# Designing a minibinder against a WD40 repeat protein

The target is a WD40 repeat domain-containing protein from Pseudomonadota, possibly a single domain of it.

Target sequence: AQPTAALFDRTSAVFTLGDGSIRFEGGERTDAHDGAILCAAVHPSGDGVVTGGDDGRLVWSRRGAEPAVLAEAKAQWIDAVDAAPASGLIAFSWGRTLSVIDTADTG

Starting binder sequence: MAELSKRERFEKKAKEFEEALEEAGEYFPEATLDAFKALFRVAKKKPPEEAADLFDEFKNRLLENAQ

In silico complex, binder last:
Amino acid sequence: AQPTAALFDRTSAVFTLGDGSIRFEGGERTDAHDGAILCAAVHPSGDGVVTGGDDGRLVWSRRGAEPAVLAEAKAQWIDAVDAAPASGLIAFSWGRTLSVIDTADTG
Amino acid sequence: MAELSKRERFEKKAKEFEEALEEAGEYFPEATLDAFKALFRVAKKKPPEEAADLFDEFKNRLLENAQ
Repeated sequence: AQPTAALFDRTSAVFTLGDGSIRFEGGERTDAHDGAILCAAVHPSGDGVVTGGDDGRLVWSRRGAEPAVLAEAKAQWIDAVDAAPASGLIAFSWGRTLSVIDTADTG
Repeated sequence: MAELSKRERFEKKAKEFEEALEEAGEYFPEATLDAFKALFRVAKKKPPEEAADLFDEFKNRLLENAQ
């Protein structure tokens, strides 16, 4: 899988890098993953991005906040992600399995 | 390796899922359809053989939940 080079959330550009870091427009960086970022989508709220990595983590990163681990898959990469913003949902893959998170439930 | 066979199966299973989703649209709340649509978009990003298996699995789940 190829990493996504740039996304635009509600605020501005967000760049994902293969080393597991995320750079926000304006220079802020955060180490979202201990491993490579494999996939990304804008969070359903429009604030920040959700990324999946070869570290098995699904992570929500946004400006001014610590990254939040939304899901973790043992011994599996999270290599595809997308969102349904109208319904507040995140779908993602791990291994040969797909899952959906309702962000209203992650509270 | 049979690349055309893999792509043909991918496209067949994707079409079958899309048709099932369109038929099921009248029977589900929009949030439920959004979930299946998001799962479909994610499945399309997987390697073709895995994607075809996922399309088939989620078609079956969709049909089980339509009444």

All structures and effects on binding here are computed predictions, not measurements.

## 1. L54M

Is L54M, in the binder's third helix, predicted to be good or bad for binding?

Result: Neither; it performs about the same, so the starting design remains the template. Leucine rests against the target's L98. Methionine keeps that contact and also reaches the target's R96, with no evident benefit.

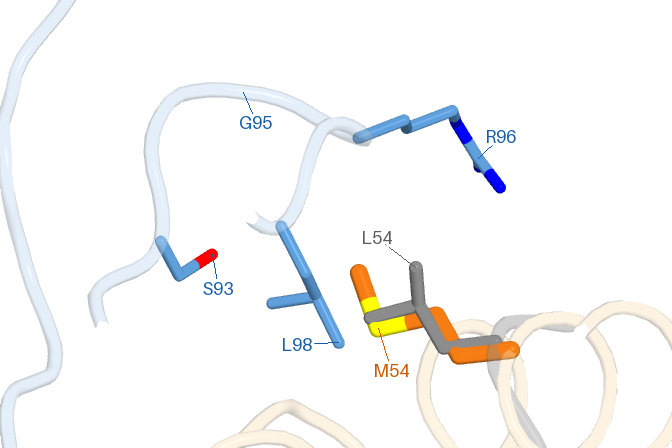
L54M near the target's S93, G95, R96 and L98, with the old side chain gray, the new one orange and target residues blue. The close-ups each come from a single predicted structure, whose polar contacts are dashed; only those that persist from model to model count as bonds in the text.

## 2. A38V

Is A38V, in the binder's second helix, expected to strengthen binding?

Result: Yes, and this variant becomes the template. Alanine only grazes the target's A84 and A91, whereas valine fits against both, along with D82 and A83. The binder's R41 stops packing on D82 but keeps its salt bridge. The added methyl groups probably fill space left open over the target's small side chains.

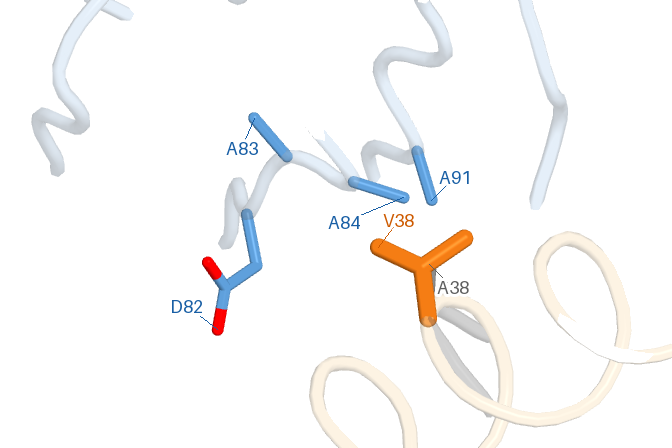
A38V with the target's D82, A83, A84 and A91.

## 3. R41V

Does R41V, in the second helix, reduce the binder's predicted hold on the target?

Result: Yes, the modelled hold is reduced, and the template stays. Arginine forms a salt bridge with the target's D82 and a hydrogen bond to the backbone of A83. Valine touches D82 but can make neither bond, which likely explains the loss.

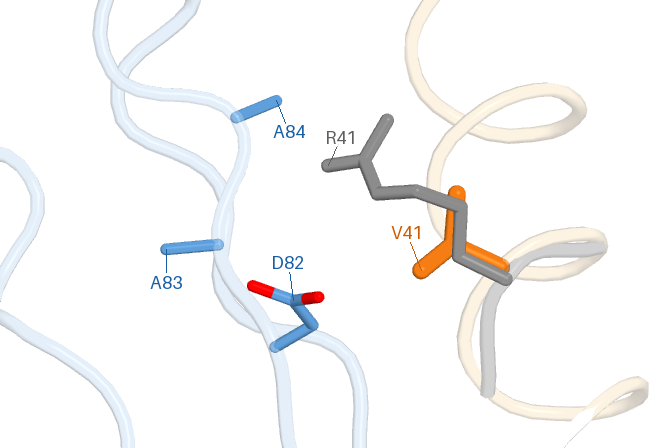
R41V with the target's D82, A83 and A84.

## 4. L54A

Should we worry about what L54A does to predicted binding?

Result: Yes, binding is predicted to be far worse, so the substitution is dropped. Alanine still touches the target's L98, but contacts shift elsewhere. The binder's K45 leaves the target's A80, and its E50 leaves R96 and sits near the like-charged D79. Since methionine is tolerated, position 54 seems to need hydrophobic bulk to seat the third helix.

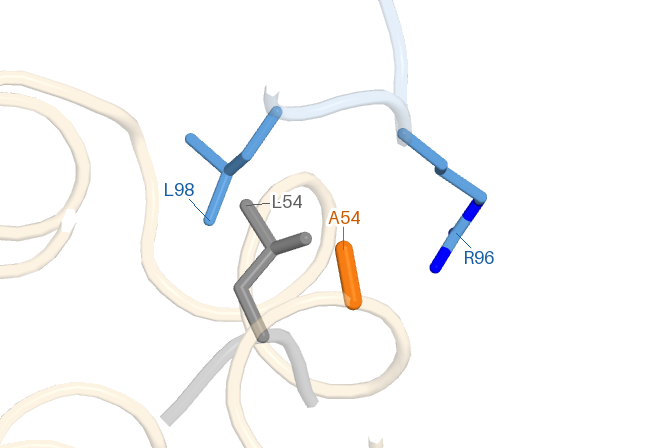
L54A near the target's R96 and L98, with the old binder laid onto the new pose.

## 5. D34N

Does D34N, in the second helix, improve predicted binding, or is it a liability?

Result: It is a predicted liability, and the template keeps D34. Aspartate lies against the target's S87 and hydrogen-bonds to it. Asparagine stays in contact but loses the bond, perhaps because an amide is a weaker acceptor than a carboxylate. A new contact between the binder's V38 and the target's L89 does not compensate.

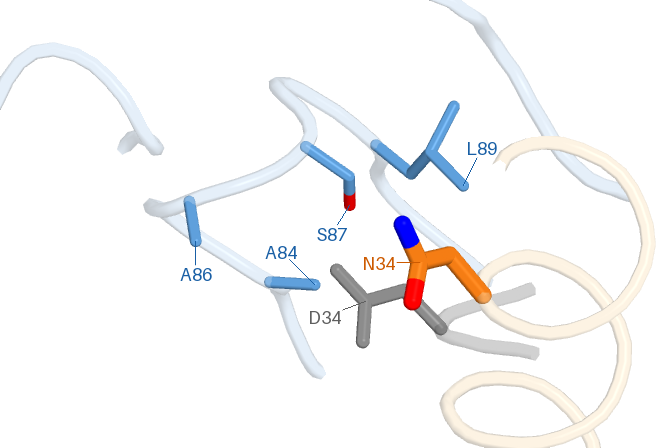
D34N with the target's A84, A86, S87 and L89.

## 6. F58L

Could F58L, in the third helix, boost the binder's computed affinity?

Result: Yes, a boost is predicted, and this variant becomes the template. Both side chains contact the target's L98, so the differences appear elsewhere. The binder's L39 gains contact with the target's A91 and its V42 with S93, while its E50 slips away from R96. The smaller leucine may let the second helix settle more closely.

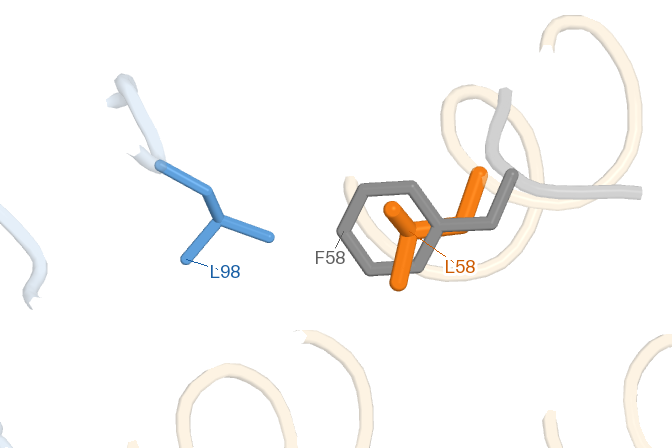
F58L beside the target's L98.

## 7. A43G

Is A43G, in the second helix, good or bad for modelled binding?

Result: Neither, and the template is unchanged. Alanine and glycine both only brush the target's L98, so removing the methyl group appears to cost little in this template.

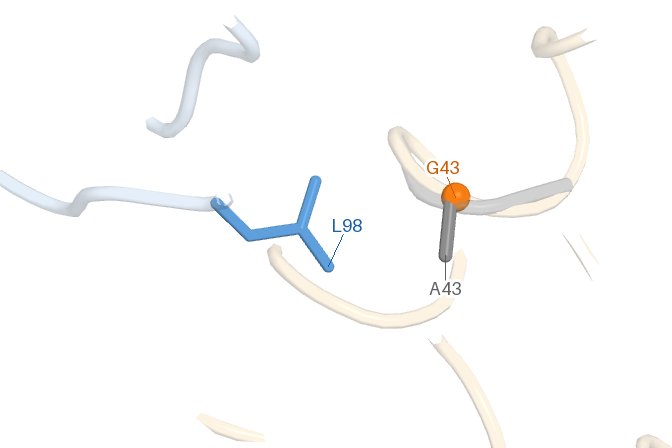
A43G beside the target's L98.

## 8. K46M

Is K46M, in the loop after the binder's second helix, expected to strengthen binding?

Result: No, it is predicted to weaken it, and lysine stays. K46 forms a salt bridge with the target's D79, lies against S93, and hydrogen-bonds to S93 and the backbone of G95. Methionine keeps only the packing on S93, although the binder's E50 returns to the target's R96. Lysine's charged tip is probably what matters.

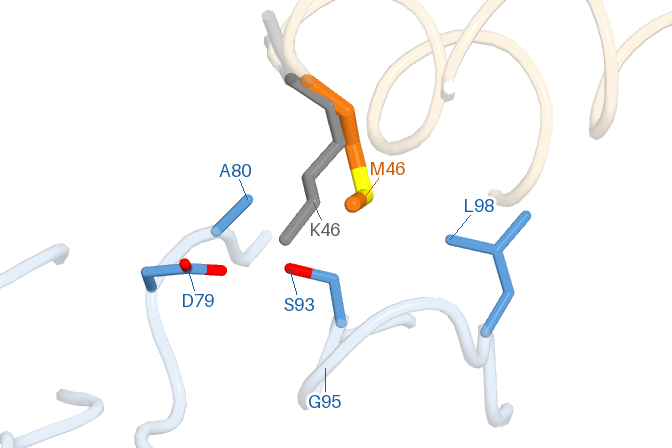
K46M with the target's D79, A80, S93, G95 and L98.

## 9. A35V and K46N

Do A35V, in the second helix, and K46N together loosen the predicted hold?

Result: Yes, the modelled hold is much weaker, and neither is kept. Valine turns a glancing touch on the target's L89 into firm contact, and the binder's V38 and A43 gain contact with L89 and L98, respectively. Asparagine hydrogen-bonds to the target's S93 but loses lysine's links to D79 and G95. Given variant 8, K46N is the likelier cause, though the pair does not isolate it.

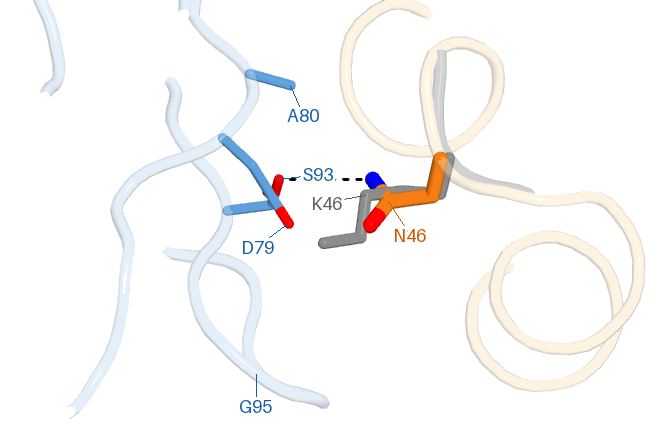
K46N with the target's D79, A80, S93 and G95.

## 10. A31E

Is A31E, in the second helix, a cause for concern about predicted binding?

Result: No, computed binding stays about level, and the template stands. Alanine skims the target's S87 and L89, while glutamate comes close to the negatively charged D102. The binder's E50 also regains contact with the target's R96. Any repulsion from D102 seems mild or offset.

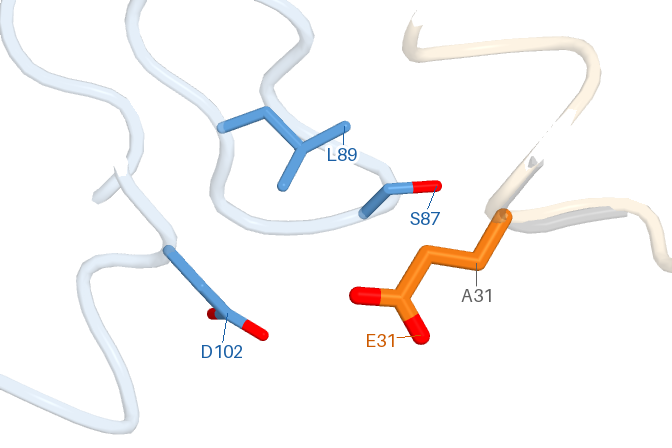
A31E with the target's S87, L89 and D102.

## 11. A35M

Is A35M a predicted improvement or a liability?

Result: Neither; it is about neutral and is not adopted. Where alanine just reaches the target's L89, methionine extends to V100, and the binder's A43 closes on the target's L98. The extra hydrophobic contact brings no clear predicted gain.

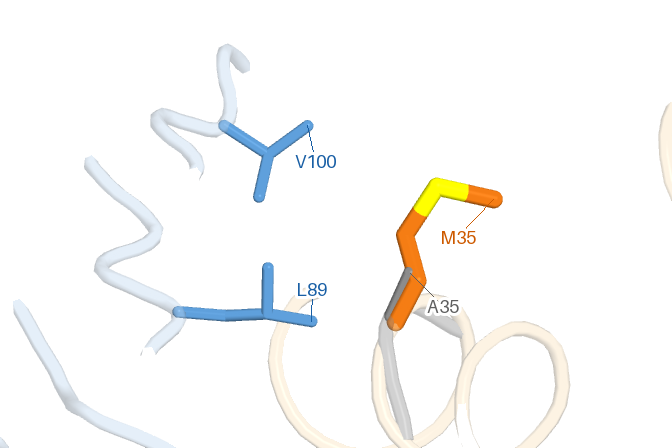
A35M with the target's L89 and V100.

## 12. E30Q

Could E30Q, in the second helix, raise the computed affinity?

Result: No, predicted binding stays level, and the template keeps E30. Glutamate has only a faint contact with the target's S87, and glutamine has no lasting one. The charge at this edge of the interface appears unimportant.

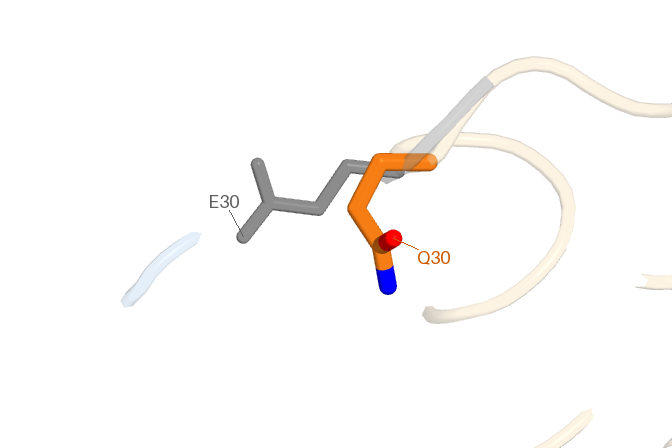
E30Q, with no target residue close enough to be drawn.

## 13. R7E and E50V

Are R7E, in the first helix, and E50V, in the third, good or bad for predicted binding?

Result: Good, and both enter the template. Position 7 has no stable contact with the target before or after. At position 50, glutamate only grazes the target's G95 and R96, whereas valine rests against R96. The binder's A43 also gains contact with the target's L98.

Valine may suit the hydrocarbon part of the arginine side chain, and it removes a negative charge from the neighborhood of the target's D79. E50V is thus the more plausible contributor, but neither substitution is tested alone.

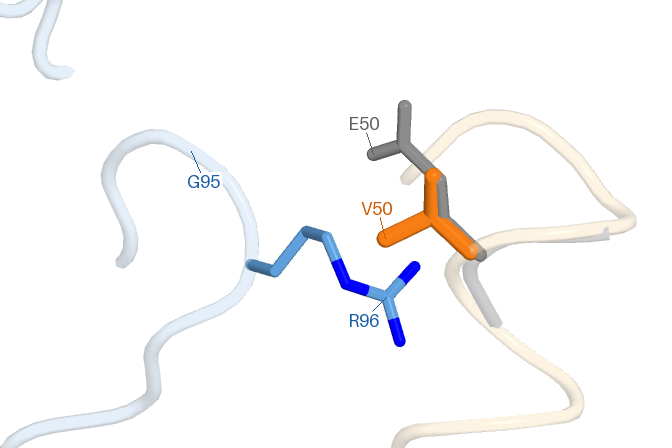
E50V with the target's G95 and R96.

## 14. K46M

On the updated template, is K46M expected to strengthen binding?

Result: No, predicted binding is far weaker, and lysine stays. Methionine lies against the target's S93, R96 and T97, but the salt bridge to D79 and the hydrogen bonds to S93 and G95 are gone.

The second helix also shifts its contacts. The binder's D34 trades the target's S87 for A84 and the backbone of A86, its A31 moves onto S87, and its L39 leaves A91. This suggests that K46 helps position the whole helix.

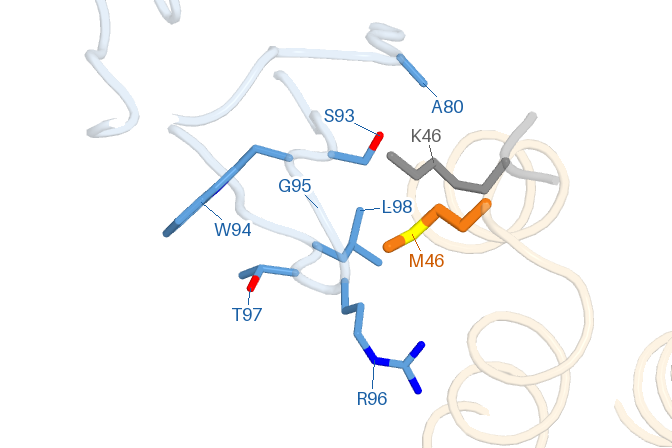
K46M with the target's A80, S93, W94, G95, R96, T97 and L98.

## 15. E30Q

Does E30Q reduce the predicted hold of the updated template?

Result: No, the modelled hold is essentially unaffected, and the template stays. Both side chains make only marginal contact with the target's S87, consistent with variant 12.

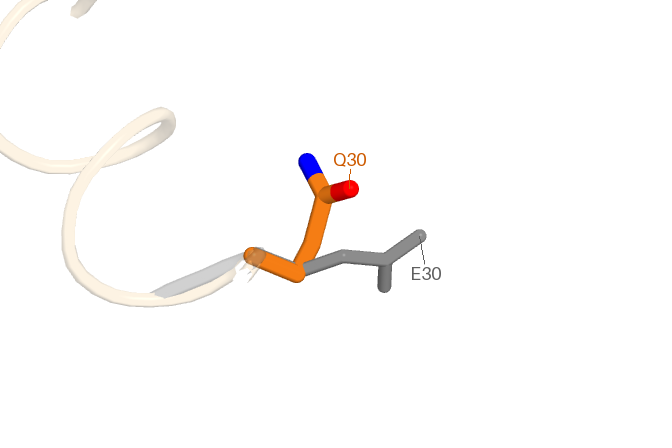
E30Q, with no target residue near enough to be shown.

## 16. K6P and V38I

Should K6P, in the first helix, combined with V38I worry us?

Result: Yes, binding is predicted to worsen, and both are set aside. Neither residue at position 6 holds contact with the target, though proline could disturb the helix. Isoleucine keeps valine's contacts and adds the target's L89, but the binder's L39 loses A91 and its V42 loses S93. The larger side chain may prop the second helix away, although the two effects cannot be separated here.

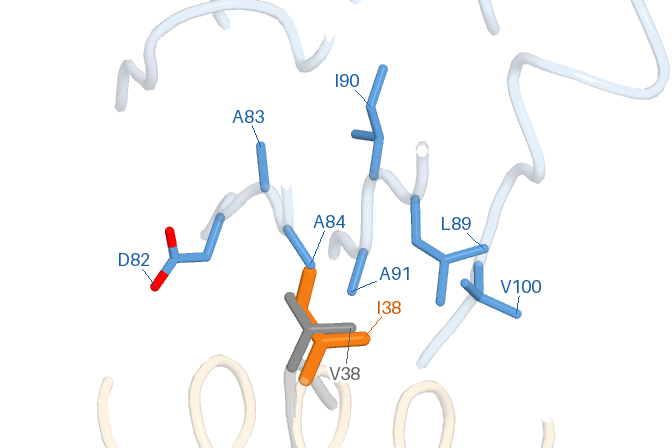
V38I with the target's D82, A83, A84, L89, I90, A91 and V100.

## 17. A43G and K46M

Do A43G and K46M together improve predicted binding, or are they a liability?

Result: They are a large predicted liability, and the template is unchanged. Glycine gives up most of the contact that A43 now has with the target's L98. Methionine spreads over the target's S93, R96, T97 and L98 without lysine's polar bonds.

Again the binder's D34 moves from the target's S87 to A84 and its L39 leaves A91, while its E30 and A31 meet A86 and S87. K46M alone causes a large drop in variant 14, so it could account for this one.

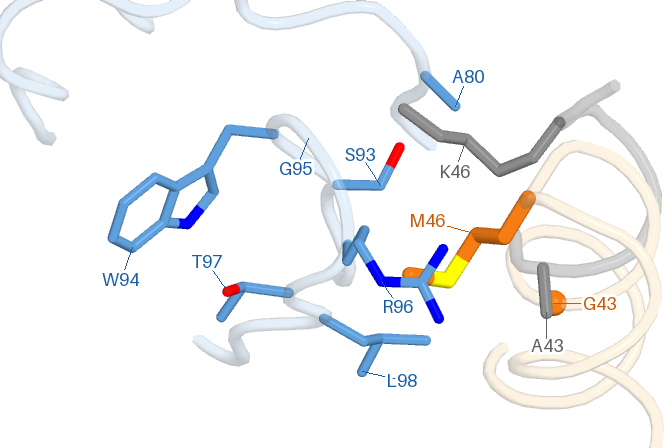
K46M and A43G with the target's A80, S93, W94, G95, R96, T97 and L98.

## 18. V38I and A43G

Could V38I with A43G boost the computed affinity?

Result: No, the pair is predicted to reduce it, and neither is kept. Isoleucine adds the target's L89 and I90 to valine's contacts, glycine pulls back from L98, and the binder's L54 gains the target's R96 and T97.

As in variant 16, the binder's L39 and V42 lose the target's A91 and S93. That repetition points to isoleucine being too large. However, V38I is never tested alone, and A43G is neutral only on an earlier template, where alanine had little contact to lose.

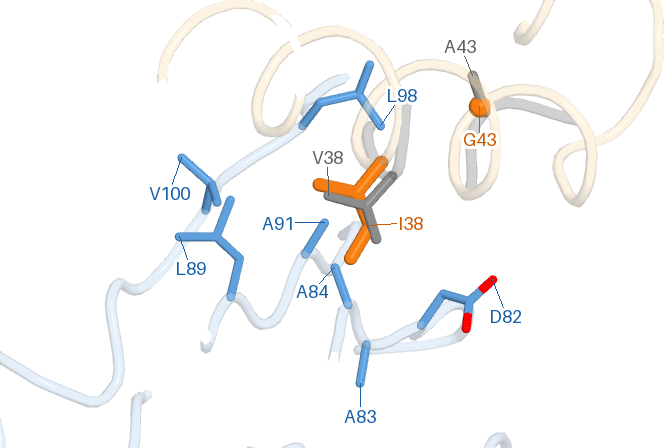
V38I and A43G with the target's D82, A83, A84, L89, A91, L98 and V100.

## The best design

The best design is variant 13, which carries R7E, A38V, E50V and F58L. It is predicted to bind far better than the starting design, with a confidently modelled interface.

Final binder sequence: MAELSKEERFEKKAKEFEEALEEAGEYFPEATLDAFKVLFRVAKKKPPEVAADLFDELKNRLLENAQ

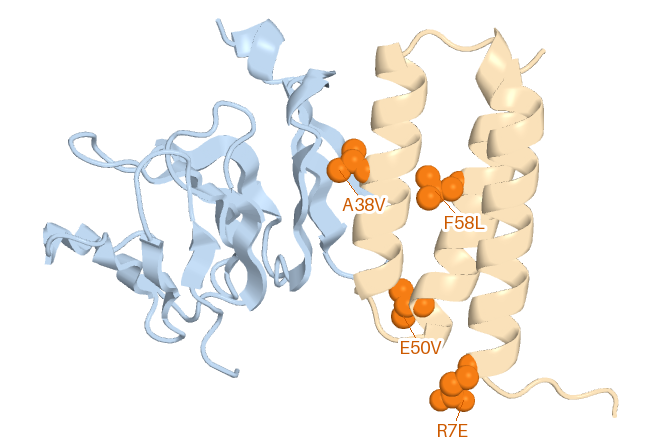
The final complex, with the target pale blue, the binder pale orange and side chains that differ from the start as orange spheres.

## What this target wants from a binder

The predictions favor a hydrophobic helix face laid across the target's strands. The binder's V38 covers the target's D82 to A84 and A91, and its L39 meets A91 and L98 to V100. Its V42 spans A80 to D82, A91 to S93, and L98. Valine appears the best size tried at position 38.

The target's L98 also gathers the binder's A43, L54 and L58. Position 54 favors bulk, either leucine or methionine, while position 58 favors leucine over phenylalanine. At the target's R96, the binder's V50 supplies packing and its D53 a salt bridge.

The predictions also favor positive, hydrogen-bonding side chains facing the target's aspartates. The binder's K46 ties together D79, S93 and G95, and its R41 and K45 pair with D82. The binder's D34 accepts a hydrogen bond from the target's S87. The substitutions tried singly at binder positions 30, 31 and 35 make little predicted difference.

The changes that the predictions argue against are removing the charge at binder positions 34, 41 or 46, shrinking position 54 to alanine and, probably, enlarging position 38 beyond valine. In these variants, extra packing does not make up for a lost polar anchor.